Biochemist: The target is a halobacterial output domain-containing protein from Natrarchaeobius, possibly just one domain of it, and the binder is a nanobody.

Target sequence: MGPGESTTVTIVQEISDRDGVRPTDLEPPLYEVVDTEALDALFRSSGDDTDTATVRLEFTYRGYTVSVTGPQEVEIEPTRRSAESSSD

Starting nanobody: EVQLVESGGGLVQPGGSLRLSCAASGSTFSKIIKAWYRQAPGKGRELVAGIFRGGPTFYADSVKGRFTISRDNAKNTLYLQMNSLRPEDTAVYYCAFGSLDNHDFYNPAYWGQGTLVTVSS

Backbone model:
Amino acid sequence: MGPGESTTVTIVQEISDRDGVRPTDLEPPLYEVVDTEALDALFRSSGDDTDTATVRLEFTYRGYTVSVTGPQEVEIEPTRRSAESSSD
Amino acid sequence: EVQLVESGGGLVQPGGSLRLSCAASGSTFSKIIKAWYRQAPGKGRELVAGIFRGGPTFYADSVKGRFTISRDNAKNTLYLQMNSLRPEDTAVYYCAFGSLDNHDFYNPAYWGQGTLVTVSS
């Protein structure tokens, strides 16, 4: 429905929500971890294709494993390890 | 004036492995997007795997878990390790690079000549 929310915006919004900070306060900024222009271009809309070859990008950002398979198909999970950063 | 030369293709049985190399000339290797494409007989060229200039990598679902893209910035060389090969992986494989102004994996600026991989018993 939305008029073109980019993959970059989706990632930033999802992680800022999970971390309880504003998108502009994320450190490091997403563009220091991944080339956000290339990211958005890779997953630009392909909704016209019924037989789309799907690519999957995975990277780590702020302790999350971010998996992207489409413009609005972003999965974010804590990176698997002993993640006790939130303890006391 | 970037020149790309692939090597490592050949004939292999199903389940086998091959490692492709793409030697690049030029001074921008570490600063540009890099990818492997393939083109099977009678098909269009399809994106197989890519690596962002900062390091993140991606793969087509058809090769995820079997292929690994990597790079050596000191040697200006891009690699594709292909394991558990299947007959449907038969194709000419191309390396492809962006430029400092072109970060679009679907419209690369430079292409190699291709290296043939045949997976057949």
């Amino acid at each position: 429905m939305g008029p073109g929310e980019s993959t970059t915006v989706t990632i930033v919004q999802e992680i800022s929500d999970r971390d309880g900070v504003r998108p502009t306060d994320l450190e490091p900024p997403l563009y220091e971890v991944v080339d956000t222009e290339a990211l958005d271009a890779l997953f630009r809309s392909s909704g016209d294709d019924t037989d789309t070859a799907t690519v999957r990008l995975e990277f780590t950002y702020r302790g999350y494993t971010v998996s992207v398979t489409g413009p609005q198909e972003v999965e974010i999970e804590p990176t698997r390890r002993s993640a006790e950063s939130s303890s006391d | 004036e970037v020149q790309l030369v692939e090597s490592g293709g050949g004939l292999v049985q199903p389940g086998g492995s091959l490692r492709l190399s793409c030697a690049a000339s030029g001074s921008t290797f570490s600063k540009i997007i890099k990818a492997w494409y393939r083109q099977a007989p009678g098909k269009g060229r399809e994106l197989v795997a890519g690596i962002f200039r900062g390091g993140p990598t991606f793969y087509a679902d058809s090769v995820k878990g079997r292929f690994t893209i990597s790079r050596d910035n000191a040697k200006n060389t891009l690699y594709l390790q292909m394991n558990s090969l299947r007959p449907e992986d038969t194709a000419v494989y191309y390396c492809a690079f962006g430029s400092l102004d072109n970060h679009d994996f679907y419209n690369p600026a430079y292409w190699g000549q291709g290296t043939l991989v045949t997976v057949s018993s």

Where is the site?

Structural biologist: It spans the target's helical residues E37, A38, L39, A41 and L42, nearby V33, V34 and D35, and a strand from V55 to F59. The nanobody approaches mainly with CDR2 and CDR3. Numbering is sequential along each chain, rather than following an antibody scheme. Every structure here is predicted, and each verdict on binding is computed from those models, not measured. The best design so far serves as the template for each step.

Biochemist: How does it fare with P56->T and F58->N in CDR2, plus D104->W in CDR3?

Structural biologist: Predicted binding is far weaker. In the template, P56 rests on the target's V34 and F59, F58 covers its L42, V55 and L57, and D104 pairs with its R44. The variant has no reliable pose. Polar groups probably suit that hydrophobic surface poorly, though the replacements cannot be judged separately.

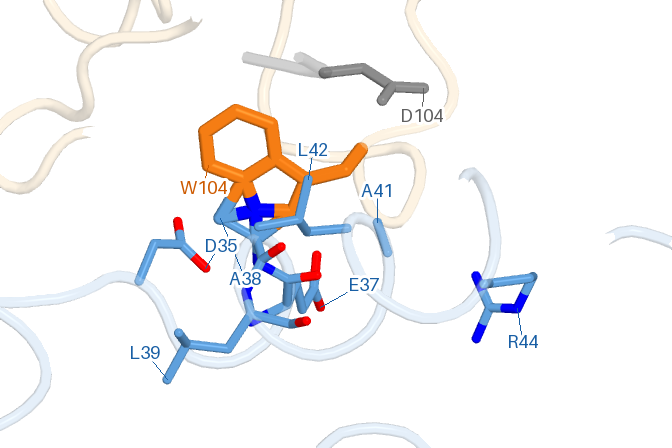
D104->W near the target's A41, L42 and R44, with the old side chain gray, the new one orange and target residues blue. The close-ups each come from a single predicted structure, whose polar contacts are dashed; the text follows the consensus of the predictions, so the two can differ.

Biochemist: What about F52->T, P56->A and Y59->S, all in CDR2?

Structural biologist: That ranks far worse, with no trustworthy pose. The binder's F52 normally lies against the target's V34, D35, A38, L39, L42 and L57, while Y59 makes a backbone hydrogen bond with its R56. Shrinking F52 and P56 plausibly leaves too little to fill the site.

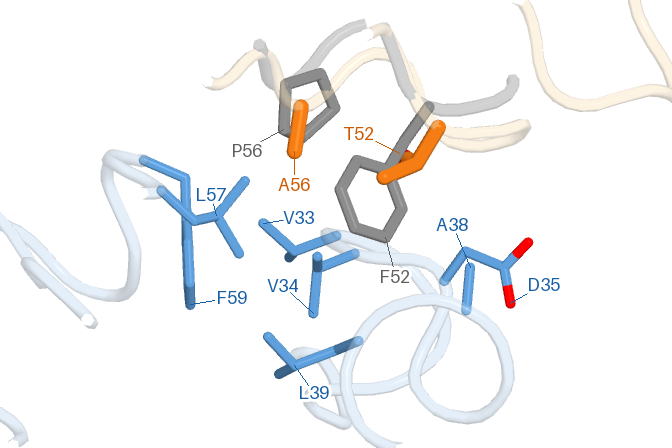
F52->T and P56->A with the target's V34, A38, L39, L57 and F59.

Biochemist: And I33->E alone, in CDR1?

Structural biologist: Predicted affinity rises, and this becomes the template. Isoleucine only grazes the target's A38, whereas glutamate packs against both A38 and D35. The added contact may outweigh having two negative charges close together, but the contacts do not settle that.

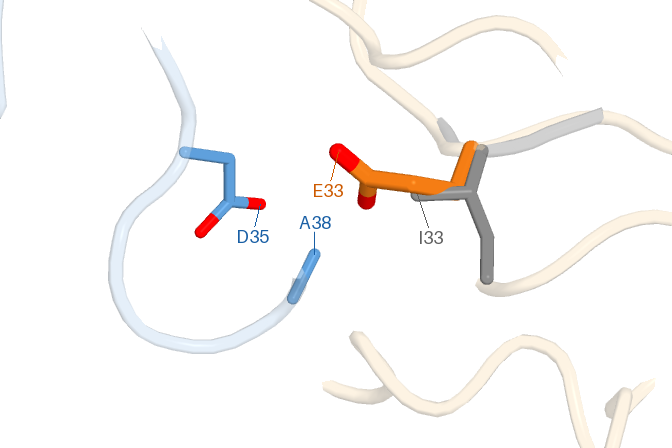
I33->E beside the target's D35 and A38.

Biochemist: Next come R53->S and G54->L in CDR2, with Y106->R in CDR3.

Structural biologist: The variant comes out ahead in the prediction, and all three carry forward. Serine gives up the salt bridge from R53 to the target's D35, and F52 loses its D35 contact too. But L54 reaches the target's V33 and V34, where glycine had no steady contact, and R106 keeps tyrosine's packing on L42 while hydrogen-bonding to its backbone. Together, those gains apparently cover the losses.

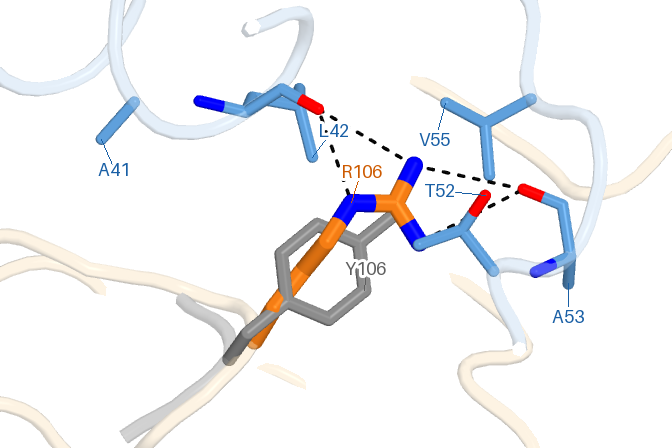
Y106->R near the target's A41, L42 and T52.

Biochemist: What does F105->K do in CDR3?

Structural biologist: Predicted affinity falls sharply. Phenylalanine sits on the target's L42, while lysine finds no stable partner. The binder's H103 also loses its hold on D35 and A38, and R106 loses its hydrogen bond. I infer that the ring both covers hydrophobic surface and positions the loop.

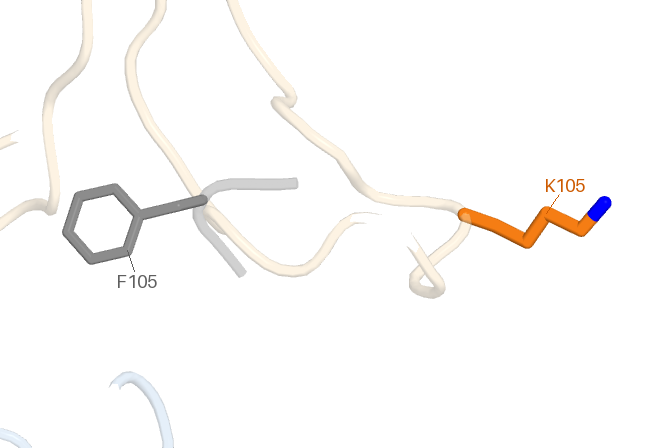
F105->K, with the old binder laid onto the new pose and no target residue near enough to draw.

Biochemist: Suppose the replacements are F52->I, Y59->F and D104->F.

Structural biologist: Predicted binding is much weaker. I52 retains the target's A38, L39 and L57 but misses V34 and L42. The backbone bond from binder position 59 survives, while the salt bridge from 104 to the target's R44 disappears. H103 and R106 lose their hydrogen bonds, and new packing by S53 and P56 does not compensate. Hydrophobicity alone seems insufficient without the right shape.

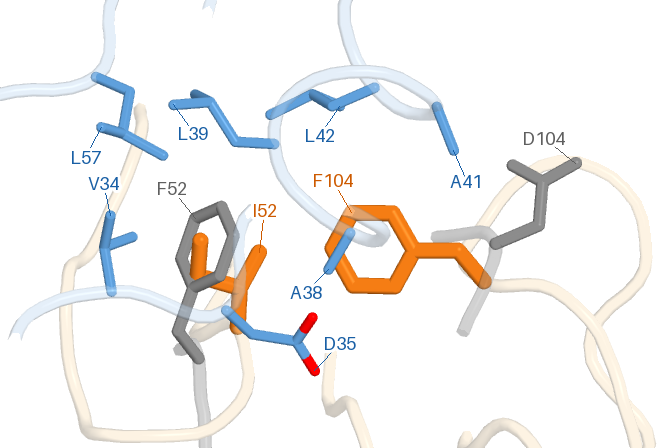
F52->I and D104->F among the target's V34, A38, L39, L42 and L57.

Biochemist: What happens with R106->Y, restoring the starting residue?

Structural biologist: It ranks worse. Tyrosine still lies against the target's L42 but makes no hydrogen bond to its backbone. This isolates a benefit of arginine, probably because its long chain can pack while its tip donates that bond.

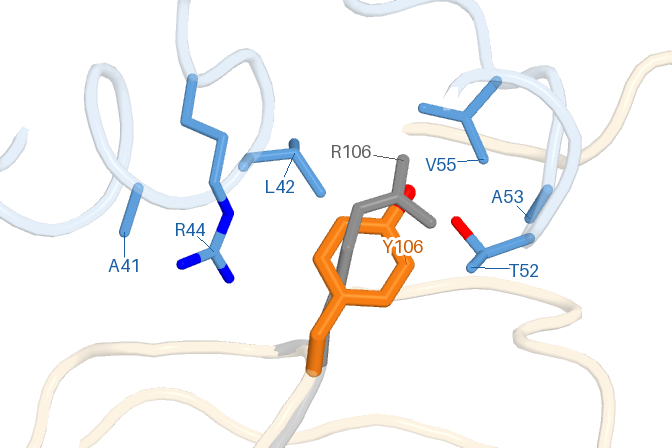
R106->Y near the target's L42, R44 and T52.

Biochemist: How about P56->E, F58->S and D104->W?

Structural biologist: Predicted affinity decreases steeply, and the model cannot place the binder with confidence. These are the positions from the first step, again with polar groups replacing residues that cover the target's V34, F59, V55 and L57. Both variants also contain W104, so the CDR2 replacements cannot take all the blame.

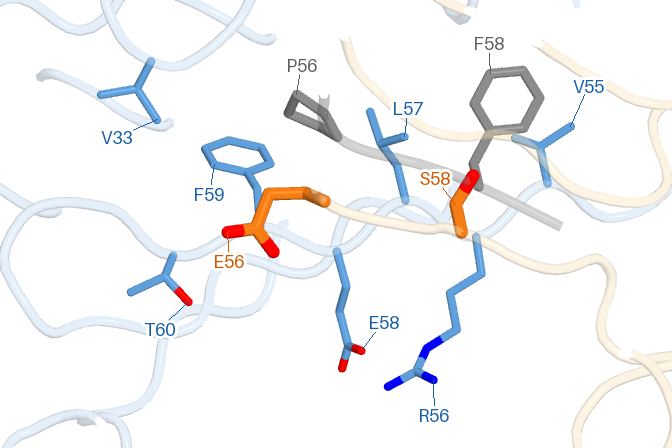
F58->S and P56->E along the target's V55, L57, E58 and F59.

Biochemist: And T57->I in CDR2?

Structural biologist: Predicted binding is essentially unchanged, so the template keeps threonine. Either residue just brushes the target's R56, L57 and E58. Extra hydrophobicity presumably earns little where the side chain is hardly engaged.

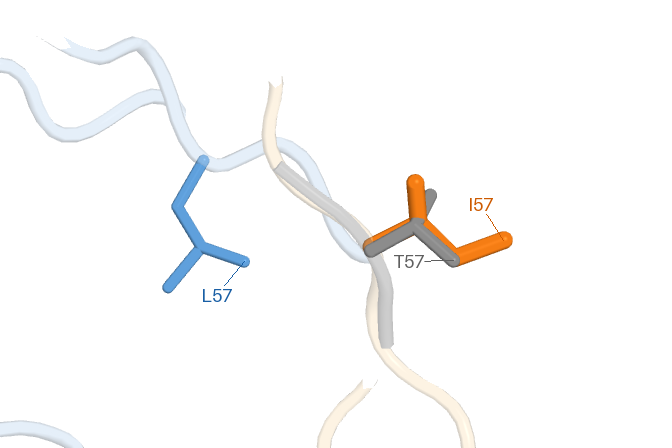
T57->I next to the target's L57.

Biochemist: What follows from F52->P, Y59->M and F105->R?

Structural biologist: The design comes out far behind in the prediction, without a dependable pose. It removes the ring at the center of the hydrophobic patch and the CDR3 ring on the target's L42. Proline may also distort CDR2. Methionine could in principle keep the backbone bond to the target's R56, but its effect is hidden here.

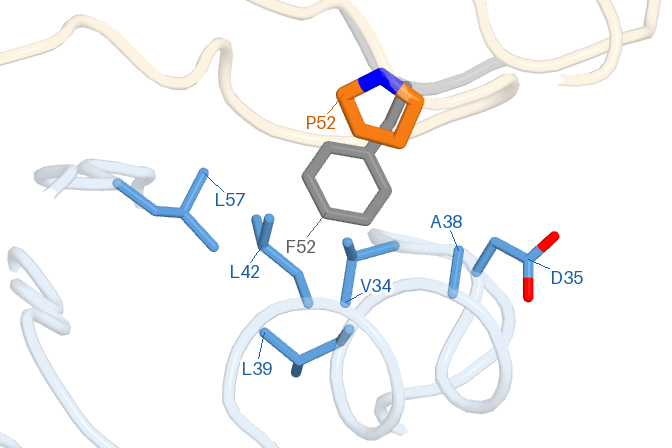
F52->P, with the variant laid onto the earlier pose near the target's V34, A38, L39, L42 and L57.

Biochemist: Then F52->V, P56->M and Y59->E?

Structural biologist: Predicted affinity drops a long way, and no convincing complex emerges. Valine probably cannot span the target from V34 to L42 as phenylalanine does. Methionine lacks the rigidity of proline against the target's V34 and F59, and glutamate adds charge where the binder pairs with the strand. Any of these could contribute.

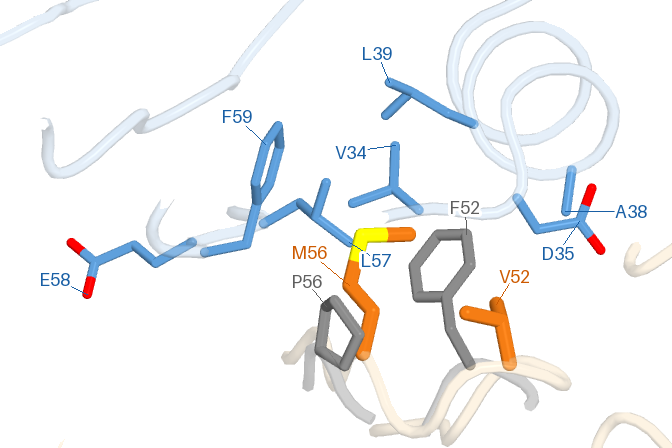
P56->M and F52->V near the target's V34, L39, L57 and F59.

Biochemist: What about reversing the charge in CDR1 with E33->K?

Structural biologist: Predicted binding is weaker. Lysine does form a salt bridge with the target's D35 and keeps the packing on A38, but the binder's H103 loses its hydrogen bond to D35. The two may compete for that carboxylate, so an attractive pair need not be a net gain.

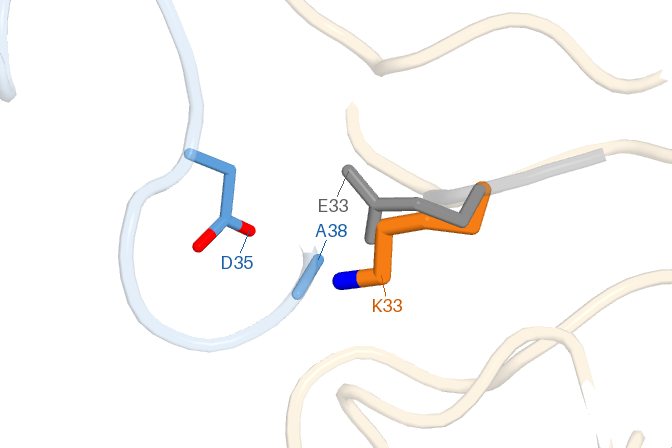
E33->K beside the target's D35 and A38.

Biochemist: Take E33->I, P56->A and H103->G together.

Structural biologist: That ranks much worse. I33 makes no lasting contact, and A56 keeps the target's V34 but loses its F59. Glycine abandons histidine's hydrogen bond to D35 and packing on E37 and A38, merely skimming A41 and R44. The binder's S53 now bonds to D35 and its L100 meets A38, but R106 stops packing on L42. The combined loss of contact probably dominates.

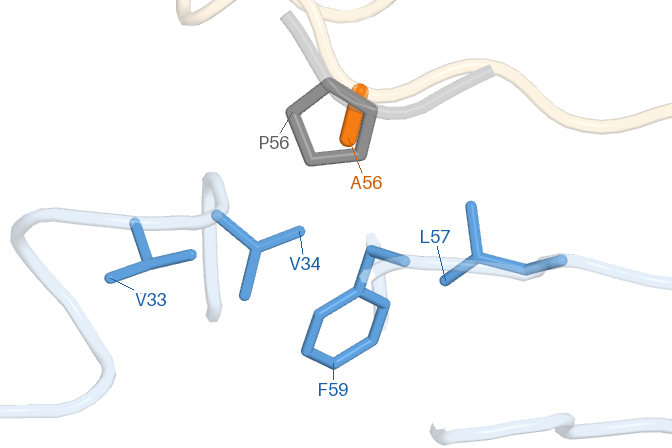
P56->A near the target's V34 and F59.

Biochemist: And H103->R by itself, in CDR3?

Structural biologist: Predicted affinity holds about level, and the template stays. Arginine trades histidine's hydrogen bond and E37 packing for salt bridges with the target's D35 and E37, while still resting on A38. The charges match, so the contacts do not explain the absence of a gain.

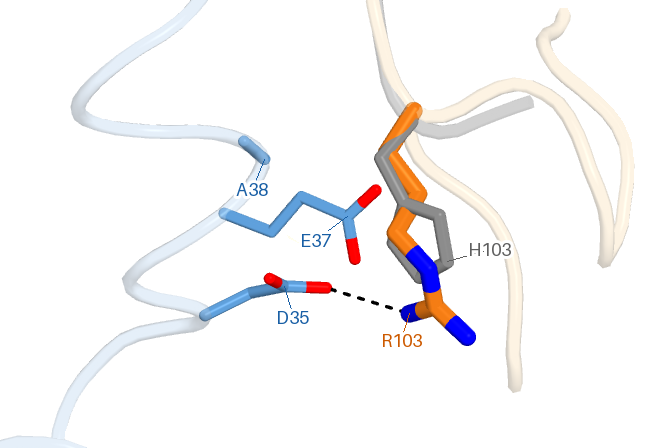
H103->R with the target's D35, E37 and A38.

Biochemist: What if H103->R comes with I32->Y and E33->I in CDR1?

Structural biologist: Predicted affinity increases, making this the new template. R103 bridges the target's D35 and E37 and now packs on D35 as well. I33 only lightly touches D35 and A38, but removes a negative charge from beside that acidic patch, which may suit arginine. Neither residue at binder position 32 makes steady contact, though an indirect effect is possible. The credit belongs to the combination.

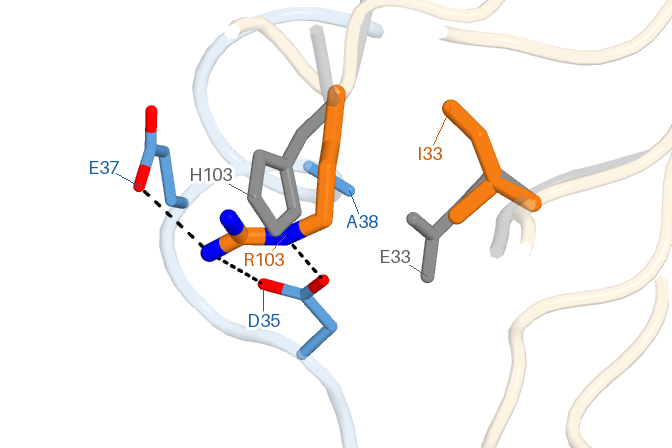
H103->R and E33->I around the target's D35, E37 and A38.

Biochemist: How do F52->G, P56->W and F105->D fare?

Structural biologist: Predicted binding is far weaker, and the pose becomes uncertain. Glycine removes the side chain that fills the central patch, tryptophan may crowd the target's V34 and F59, and aspartate brings charge to the position covering L42. Each is a plausible liability.

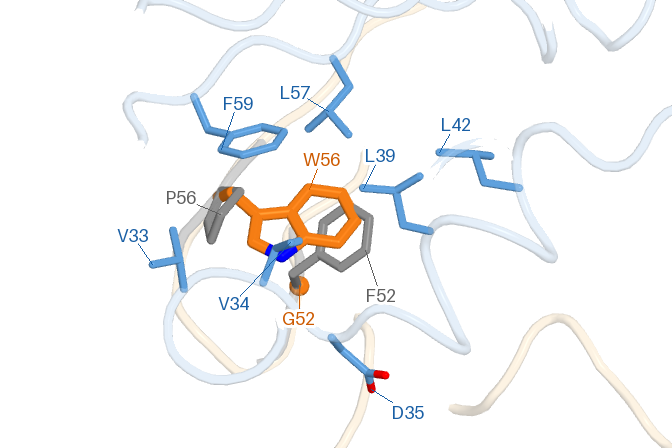
P56->W and F52->G, with the variant laid onto the earlier pose near the target's V34, L39, L57 and F59.

Biochemist: And R106->T alone?

Structural biologist: It comes out far behind in the prediction. In this template, arginine bonds to the backbone of the target's L42 and packs on L42 and T52, whereas threonine scarcely reaches T52. The binder's F105 also leaves L42, and R103 loses its E37 bridge and D35 packing. Reach seems to matter, consistent with the milder loss for tyrosine, which still packed on L42.

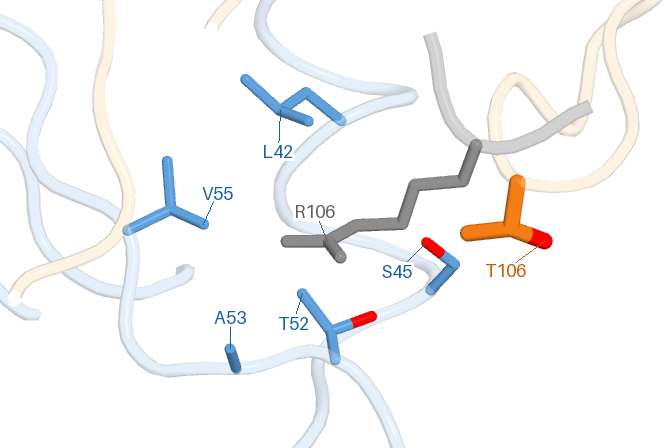
R106->T near the target's L42 and T52.

Biochemist: What about L54->D, T57->P and F58->Y in CDR2?

Structural biologist: The variant ranks far worse and has no credible pose. Aspartate replaces a leucine lying on the target's V33 and V34, proline may bend the binder's backbone beside the target strand, and tyrosine adds a hydroxyl to the ring covering L42, V55 and L57. Their individual costs are unknown.

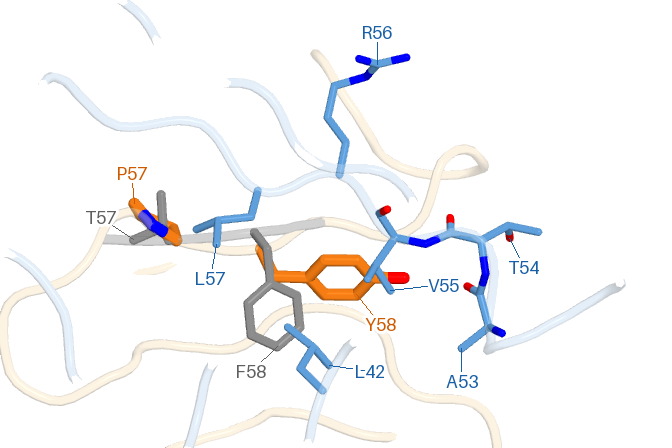
F58->Y and T57->P, with the variant laid onto the earlier pose along the target's V55, R56 and L57.

Biochemist: Which design is best overall?

Structural biologist: The template carrying I32->Y, R53->S, G54->L, H103->R and Y106->R, with position 33 back at isoleucine. Its predicted binding is far stronger than that of the start, and its interface is modelled confidently.

Final nanobody: EVQLVESGGGLVQPGGSLRLSCAASGSTFSKYIKAWYRQAPGKGRELVAGIFSLGPTFYADSVKGRFTISRDNAKNTLYLQMNSLRPEDTAVYYCAFGSLDNRDFRNPAYWGQGTLVTVSS

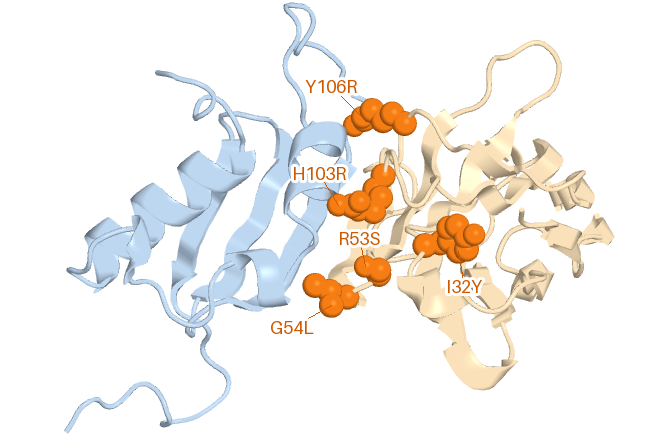
The whole final complex, with the target pale blue, the binder pale orange and side chains that differ from the start as orange spheres.

Biochemist: So what does this target want from a binder?

Structural biologist: The predictions favor close-fitting hydrophobic cover from CDR2: F52 on the central patch, F58 on the target's L42, V55 and L57, P56 on its V34 and F59, and L54 on its V33 and V34. The binder's Y59 and D61 add backbone hydrogen bonds to the target's R56 and T54. That evidence comes from grouped replacements and modelled contacts.

In CDR3, single replacements support a hydrophobic ring at 105 and a long hydrogen-bond donor, arginine, at 106, both meeting the target's L42. At 103, arginine suits the acidic D35 and E37, though it comes out ahead only alongside the CDR1 changes. The predictions argue against shrinking the hydrophobic anchors or making them polar, shortening residue 106, and adding a salt bridge at the expense of a neighbor's hydrogen bond.